# Mutating a nanobody against a Micrococcaceae ABM domain-containing protein

Target sequence: MFARVSTYRPAPDSTGAPSGETVNQVLALPGCRGIYYLLGKANTSLSITLWDDEEALAGSRQEADRIRSETSAEQHMEVLGVDEFDVLVQHLKE

Starting nanobody (numbered sequentially along the chain, as is the target): QVQLVESGGGSVQAGGSLRLSCAASGNISNIYAMGWFRQGPGKEREGVASILIGGGSTYYTDSVKGRFTISQDNAKNTIYLQMNSLKPEDTAMYFCAGSERFALGRYFGRAVAYWGRGTQVTVSS

In silico complex, binder last:
Amino acid sequence: MFARVSTYRPAPDSTGAPSGETVNQVLALPGCRGIYYLLGKANTSLSITLWDDEEALAGSRQEADRIRSETSAEQHMEVLGVDEFDVLVQHLKE
Amino acid sequence: QVQLVESGGGSVQAGGSLRLSCAASGNISNIYAMGWFRQGPGKEREGVASILIGGGSTYYTDSVKGRFTISQDNAKNTIYLQMNSLKPEDTAMYFCAGSERFALGRYFGRAVAYWGRGTQVTVSS
């Protein structure tokens, strides 16, 4: 399991939130296991996308970059960084 | 199109309670957040409460925290605003709003796609 974490700073006029269409577009990418979108208290937000394996993570990078560029512009959000991680522990209670 | 229909407004004495309802109908599969705005006499419209549909996360403006509760019944495509300990300052036209975004709190207002016609709430002293 791998993750891509994108960090954003909303402008004062930002919507601060993804559309359902954008979320569905990301979930449709091959090997995508899920998404979290987090609204922070200190005028930041995060997106966390989860991927089956390293090949899925790498294979998604170009399309994820395009989606991020389009949606951040639409939402009036500055992209502060994009980082990729190995997921060492994933455990959600049902 | 999406239609939002409010009900449950009326007149009440200070300290009383009202429950507002907002039923959503039409092409509602893309509604991910709903909430309530209000506009008092001579005031700008302000956000009151919002909820993420299905997920249940909520937001309240400070002046209503502890007194108002937003809830959802997804089987009926309806949200509610339970308003307790009402004050004359709560007198306003209350509007239901819906968004095609996962928007909460102050971001909800910028993301509203659909508005109801409003229901009047009047709180007398």

All structures and binding changes described here are computed, not measured in the laboratory.

## 1. Design p.Tyr32Trp/p.Arg110Lys

The binder's CDR1 Tyr32 rests against target Gly20, while its CDR3 Arg110 hydrogen-bonds to the target's Pro12 backbone and touches Asp13. With both mutated, predicted binding weakens. No reliable pose emerges, and neither mutation can be singled out.

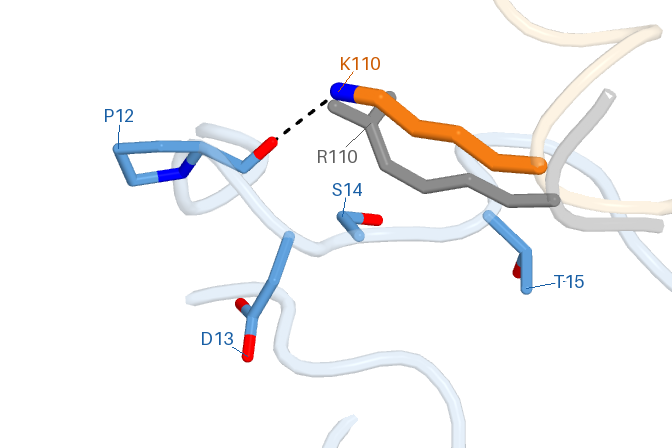
The p.Arg110Lys mutation near target Pro12 and Asp13, with the old side chain gray, the new one orange and the target blue. Here and below, any dashes link polar atoms that lie close in one sampled model; the text goes by what most predictions agree on, which may be fewer bonds.

## 2. Design p.Arg110Asp

Here Arg110 alone is replaced, at its contact with target Pro12 and Asp13. Engineered into the template (the best design so far), the mutation greatly loosens predicted binding. The pose is uncertain, but aspartate cannot donate arginine's side-chain hydrogen bonds and may repel Asp13.

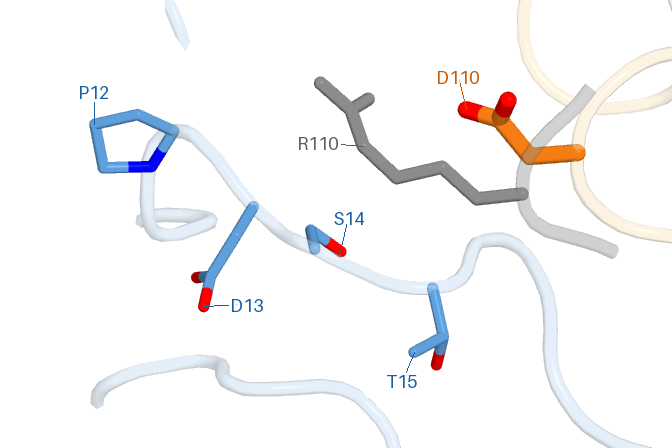
The p.Arg110Asp mutation near target Pro12 and Asp13.

## 3. Design p.Phe102Val

In CDR3, Phe102 lies against target Pro18, Ser19 and Val23 and makes a backbone-to-backbone hydrogen bond with Pro18. Modelling p.Phe102Val suggests much poorer binding. No dependable pose results; valine is probably too small to cover the ring's patch.

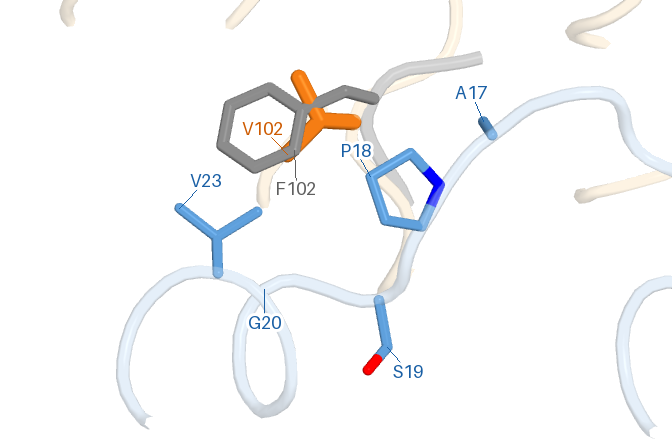
The p.Phe102Val mutation near target Pro18, Ser19 and Val23.

## 4. Design p.Phe102Tyr

This mutation adds a hydroxyl to the same ring over target Pro18, Ser19 and Val23. Following p.Phe102Tyr, the binder is expected to bind more tightly, and it becomes the template. Tyr102 keeps the backbone bond and packs against Ser19, Gly20 and Val23. The hydroxyl has no evident partner, so the gain may reflect better seating against Gly20, where no side chain intervenes.

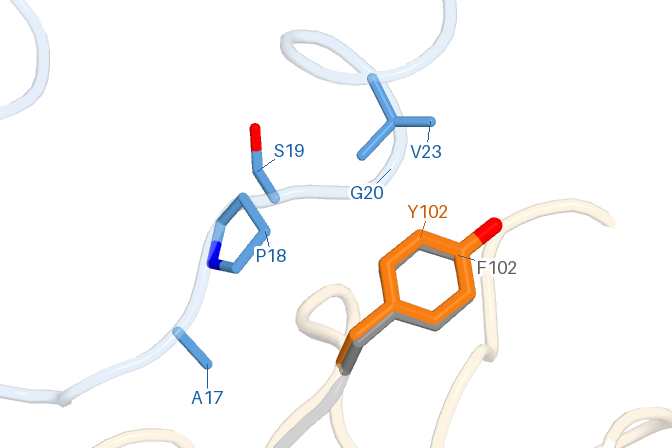
The p.Phe102Tyr mutation near target Ser19, Gly20 and Val23.

## 5. Design p.Tyr102Ile

Isoleucine replaces the ring covering target Ser19, Gly20 and Val23. This pushes predicted binding sharply downward. The binder cannot be placed reliably, suggesting that a branched hydrophobic group is no substitute for a flat face.

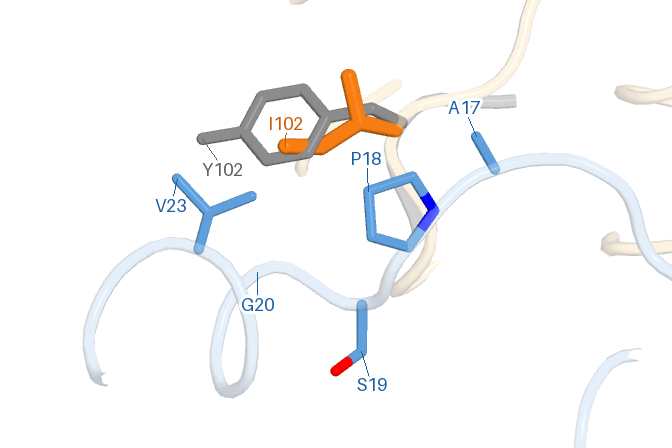
The p.Tyr102Ile mutation near target Ser19, Gly20 and Val23.

## 6. Design p.Ala103Ser

The binder's Ala103, in CDR3, only grazes target Ala17. Once serine is introduced, the binder is predicted to be neither appreciably tighter nor weaker, and the template stands. Ser103 hydrogen-bonds to the target's Thr15 backbone, while binder Tyr107 gains contact with Ser14 and a hydrogen bond to Asn43. These bonds may merely replace bonds to water.

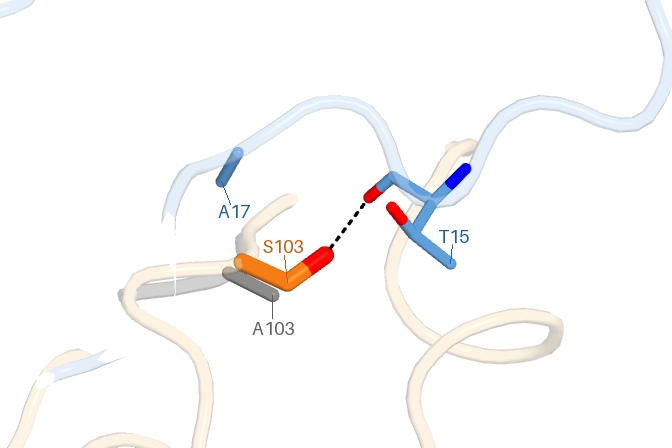
The p.Ala103Ser mutation near target Thr15 and Ala17.

## 7. Design p.Tyr102Lys/p.Tyr107His

Tyr102 covers target Ser19, Gly20 and Val23, and Tyr107, also in CDR3, covers Pro10, Thr15, Gly16 and Leu39. With this pair of mutations, predicted binding weakens severely. No trustworthy pose remains, and lost packing at either site could be responsible.

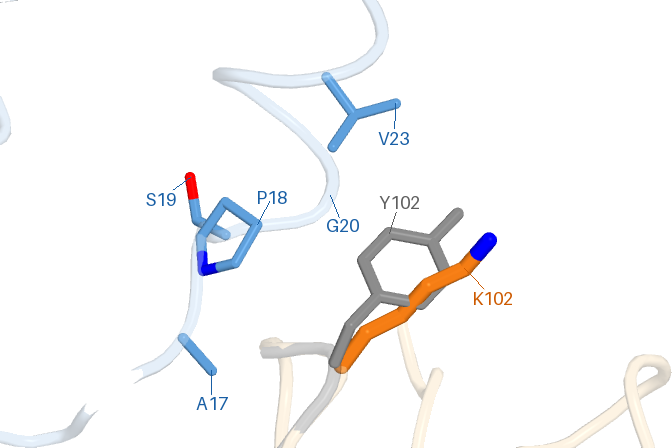
The p.Tyr102Lys mutation, laid onto the earlier pose, near target Ser19, Gly20 and Val23.

## 8. Design p.Tyr102Thr/p.Tyr107His

Threonine now replaces the ring beside target Val23, and histidine again replaces the one beside Leu39. Engineered into the template, the pair greatly loosens predicted binding. The pose is again unresolved; both replacements are smaller and more polar, but their effects cannot be separated.

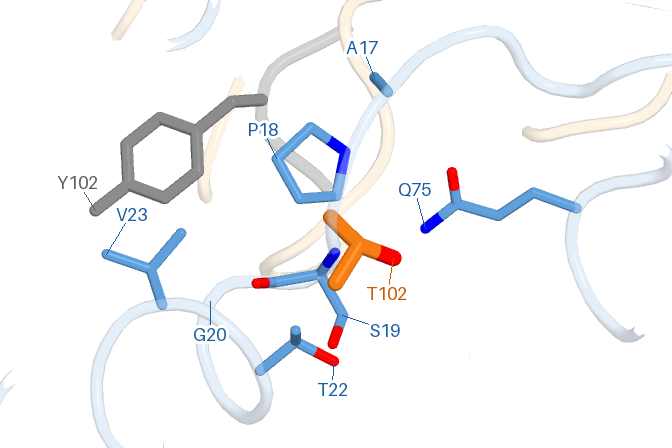
The p.Tyr102Thr mutation, laid onto the earlier pose, near target Ser19, Gly20 and Val23.

## 9. Design p.Arg106Pro

The binder's Arg106 just brushes target Asn43. Modelling p.Arg106Pro suggests far poorer binding, with no reliable pose. So slight a contact does not explain this; proline may instead distort CDR3 immediately before Tyr107.

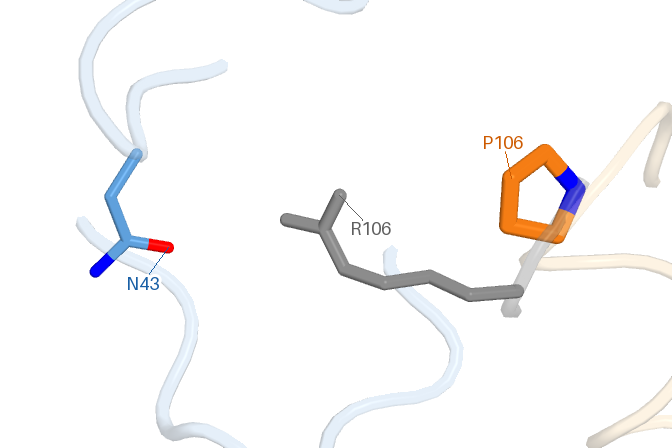
The p.Arg106Pro mutation near target Asn43.

## 10. Design p.Tyr107Arg/p.Arg110Tyr

This design swaps Tyr107, on target Pro10, Thr15, Gly16 and Leu39, with Arg110, on Pro12 and Asp13. Following the swap, the binder is expected to bind less tightly. Arg107 hydrogen-bonds to Asn43 and the Ala11 and Ser14 backbones but retains packing only on Thr15. Tyr110 touches Asp13 without bonding to Pro12. Binder Arg101 and Ala111 gain contact with target Gln75 and Thr15, respectively. The additions apparently fail to offset the losses, though neither mutation is isolated.

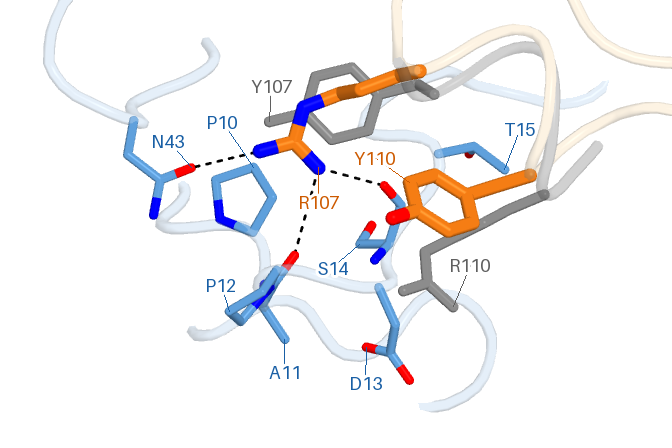
The p.Tyr107Arg/p.Arg110Tyr mutations near target Pro10 to Thr15 and Asn43.

## 11. Design p.Ala103Ser/p.Arg110Asn

Ala103 skims target Ala17, and Arg110 engages Pro12 and Asp13. Together, the mutations push predicted binding upward, and both enter the template. Asn110 hydrogen-bonds to the Pro12 and Ser14 backbones and packs against Asp13 and Ser14. The contacts gained in design 6 return, and binder Ala111 meets Thr15. Since serine alone changes little, the gain probably comes from asparagine, perhaps with serine's help; a short, neutral amide suits exposed loop backbone.

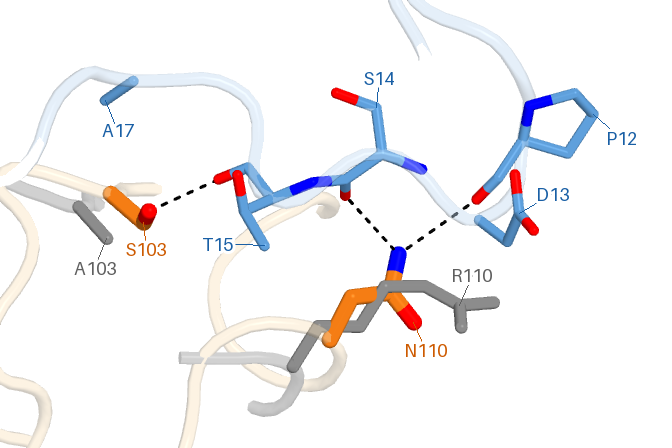
The p.Ala103Ser/p.Arg110Asn mutations near target Pro12 to Thr15 and Ala17.

## 12. Design p.Tyr107Leu

Tyr107 now spans target Pro10, Ser14, Thr15, Gly16 and Leu39 and hydrogen-bonds to Asn43. Once leucine is introduced, the binder becomes much weaker in the prediction. Its placement is uncertain, but leucine lacks both the ring's breadth and its hydroxyl, and either could matter.

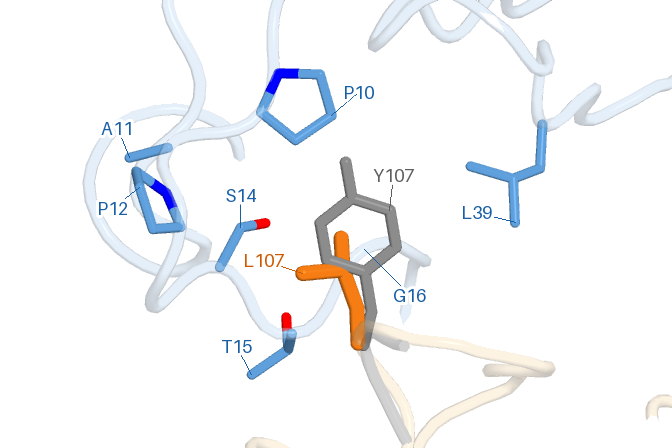
The p.Tyr107Leu mutation, laid onto the earlier pose, near target Pro10, Thr15 and Leu39.

## 13. Design p.Asn110Asp/p.Ala111Pro

Asn110 bonds to the target's Pro12 and Ser14 backbones, and Ala111 touches Thr15. With both mutated, predicted binding weakens greatly. Pro111 still touches Thr15, but Asp110 loses the bonds and only skims Ser14 to Gly16. Binder Arg101 and Ser103 also release Thr15, and Tyr107 leaves Ser14. Design 2 makes aspartate a plausible cause, although proline may contribute.

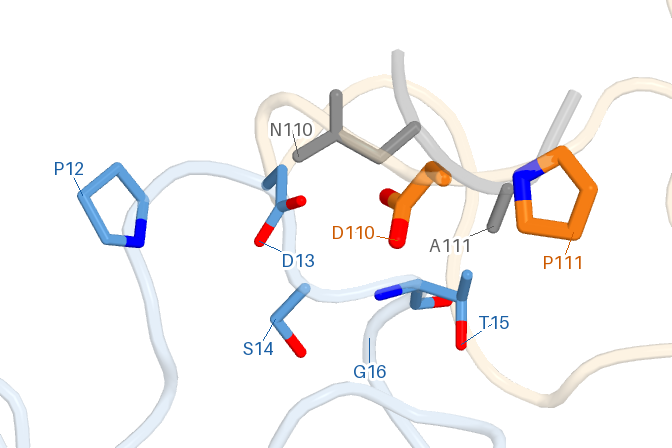
The p.Asn110Asp/p.Ala111Pro mutations near target Pro12 to Gly16.

## 14. Design p.Tyr32Leu

The binder's Tyr32 sits against target Gly20. Engineered into the template, p.Tyr32Leu loosens predicted binding. Leu32 makes only glancing contact with Ser19 and Gly20, probably because it lacks tyrosine's reach and flat shape.

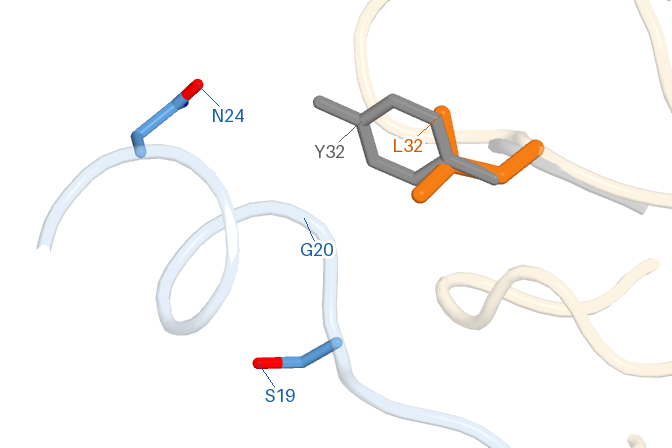
The p.Tyr32Leu mutation near target Ser19, Gly20 and Asn24.

## 15. Design p.Tyr102Val/p.Tyr107His

In this template, Tyr102 packs against target Ser19 and Val23, while Tyr107 bridges the Ser14 to Gly16 stretch, Pro10, Leu39 and Asn43. Modelling both mutations suggests much poorer binding, without a dependable pose. Valine alone is damaging in design 3, so histidine's own effect remains unknown.

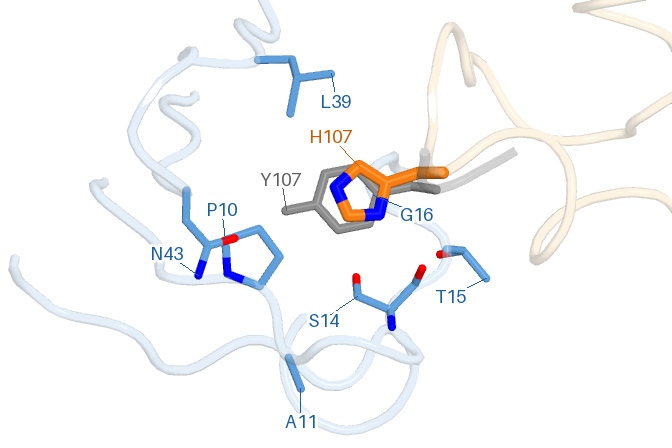
The p.Tyr107His mutation near target Pro10, Thr15, Leu39 and Asn43.

## 16. Design p.Arg101Tyr/p.Asn110Arg

In CDR3, Arg101 packs against target Thr15, Pro18 and Ser19, bonds to the Ala17 backbone and forms a salt bridge with Glu74. Asn110 holds the Pro12 and Ser14 backbones. Following both mutations, the binder is expected to bind more tightly, and it becomes the template.

Tyr101 keeps the packing, loses the Ala17 bond and hydrogen-bonds to Glu74, while Arg110 only touches Asp13. This binder differs from design 6 solely at position 101, which points to tyrosine as the source of the gain. A rigid ring may fill the site at less cost than flexible, strongly hydrated arginine.

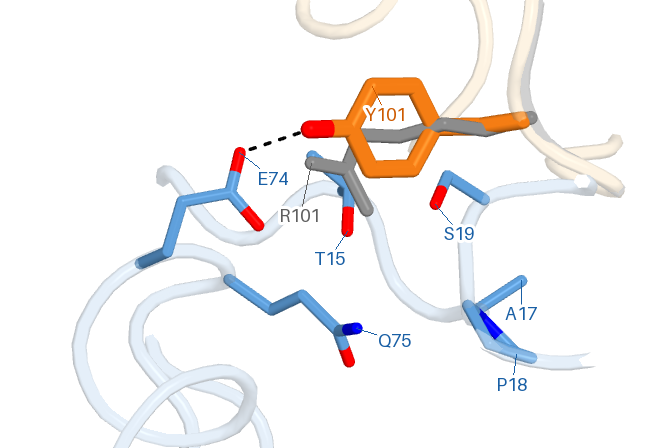
The p.Arg101Tyr mutation near target Thr15, Pro18, Ser19 and Glu74.

## 17. Design p.Tyr102Met

Methionine replaces the ring on target Ser19, Gly20 and Val23. This pushes predicted binding steeply downward. No reliable pose is found, suggesting that a flexible hydrophobic chain cannot reproduce the ring's fit either.

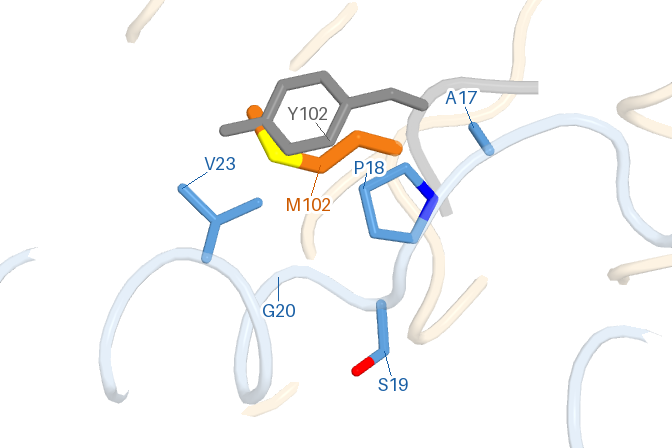
The p.Tyr102Met mutation near target Ser19, Gly20 and Val23.

## 18. Design p.Tyr102Trp

A larger aromatic group replaces Tyr102 over target Ser19, Gly20 and Val23. Once it is introduced, the binder is predicted to be weaker. Trp102 preserves the backbone bond with Pro18 but loses the packing, so its fused rings probably fit the patch poorly.

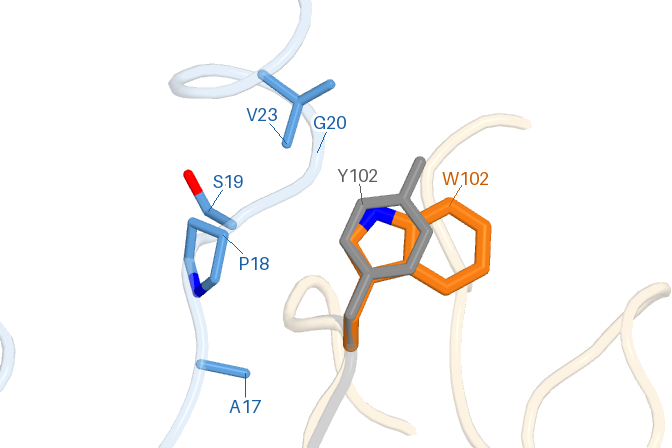
The p.Tyr102Trp mutation near target Ser19, Gly20 and Val23.

## The final design and what the target favors

Design 16 is the best overall, carrying p.Arg101Tyr/p.Phe102Tyr/p.Ala103Ser relative to the start. Its predicted binding is much stronger than the starting nanobody's, although the modelled interface is only moderately certain.

Final sequence: QVQLVESGGGSVQAGGSLRLSCAASGNISNIYAMGWFRQGPGKEREGVASILIGGGSTYYTDSVKGRFTISQDNAKNTIYLQMNSLKPEDTAMYFCAGSEYYSLGRYFGRAVAYWGRGTQVTVSS

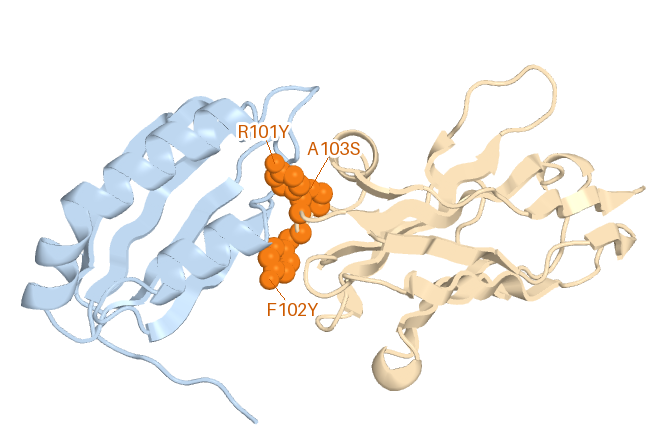
The final complex, with the target pale blue, the binder pale orange and the side chains that differ from the start as orange spheres.

The predictions favor a CDR3 that lays tyrosines along the target's loop from Pro10 to Ser19 and the following helix. Binder Tyr101 covers Thr15, Pro18 and Ser19 and bonds to Glu74; Tyr102 covers Ser19, Gly20 and Val23; and Tyr107 reaches from the loop to Leu39 and Asn43. In CDR1, Tyr32 is preferred to leucine against Gly20. The backbones of binder Glu100 and Tyr102 pair with those of target Gly20 and Pro18.

Position 110 is best served by a hydrogen-bond donor, arginine or asparagine, and position 103 accepts alanine or serine. The predictions argue against non-aromatic residues or tryptophan at 102, leucine at 107, proline at 106 and a negative charge at 110, beside target Asp13.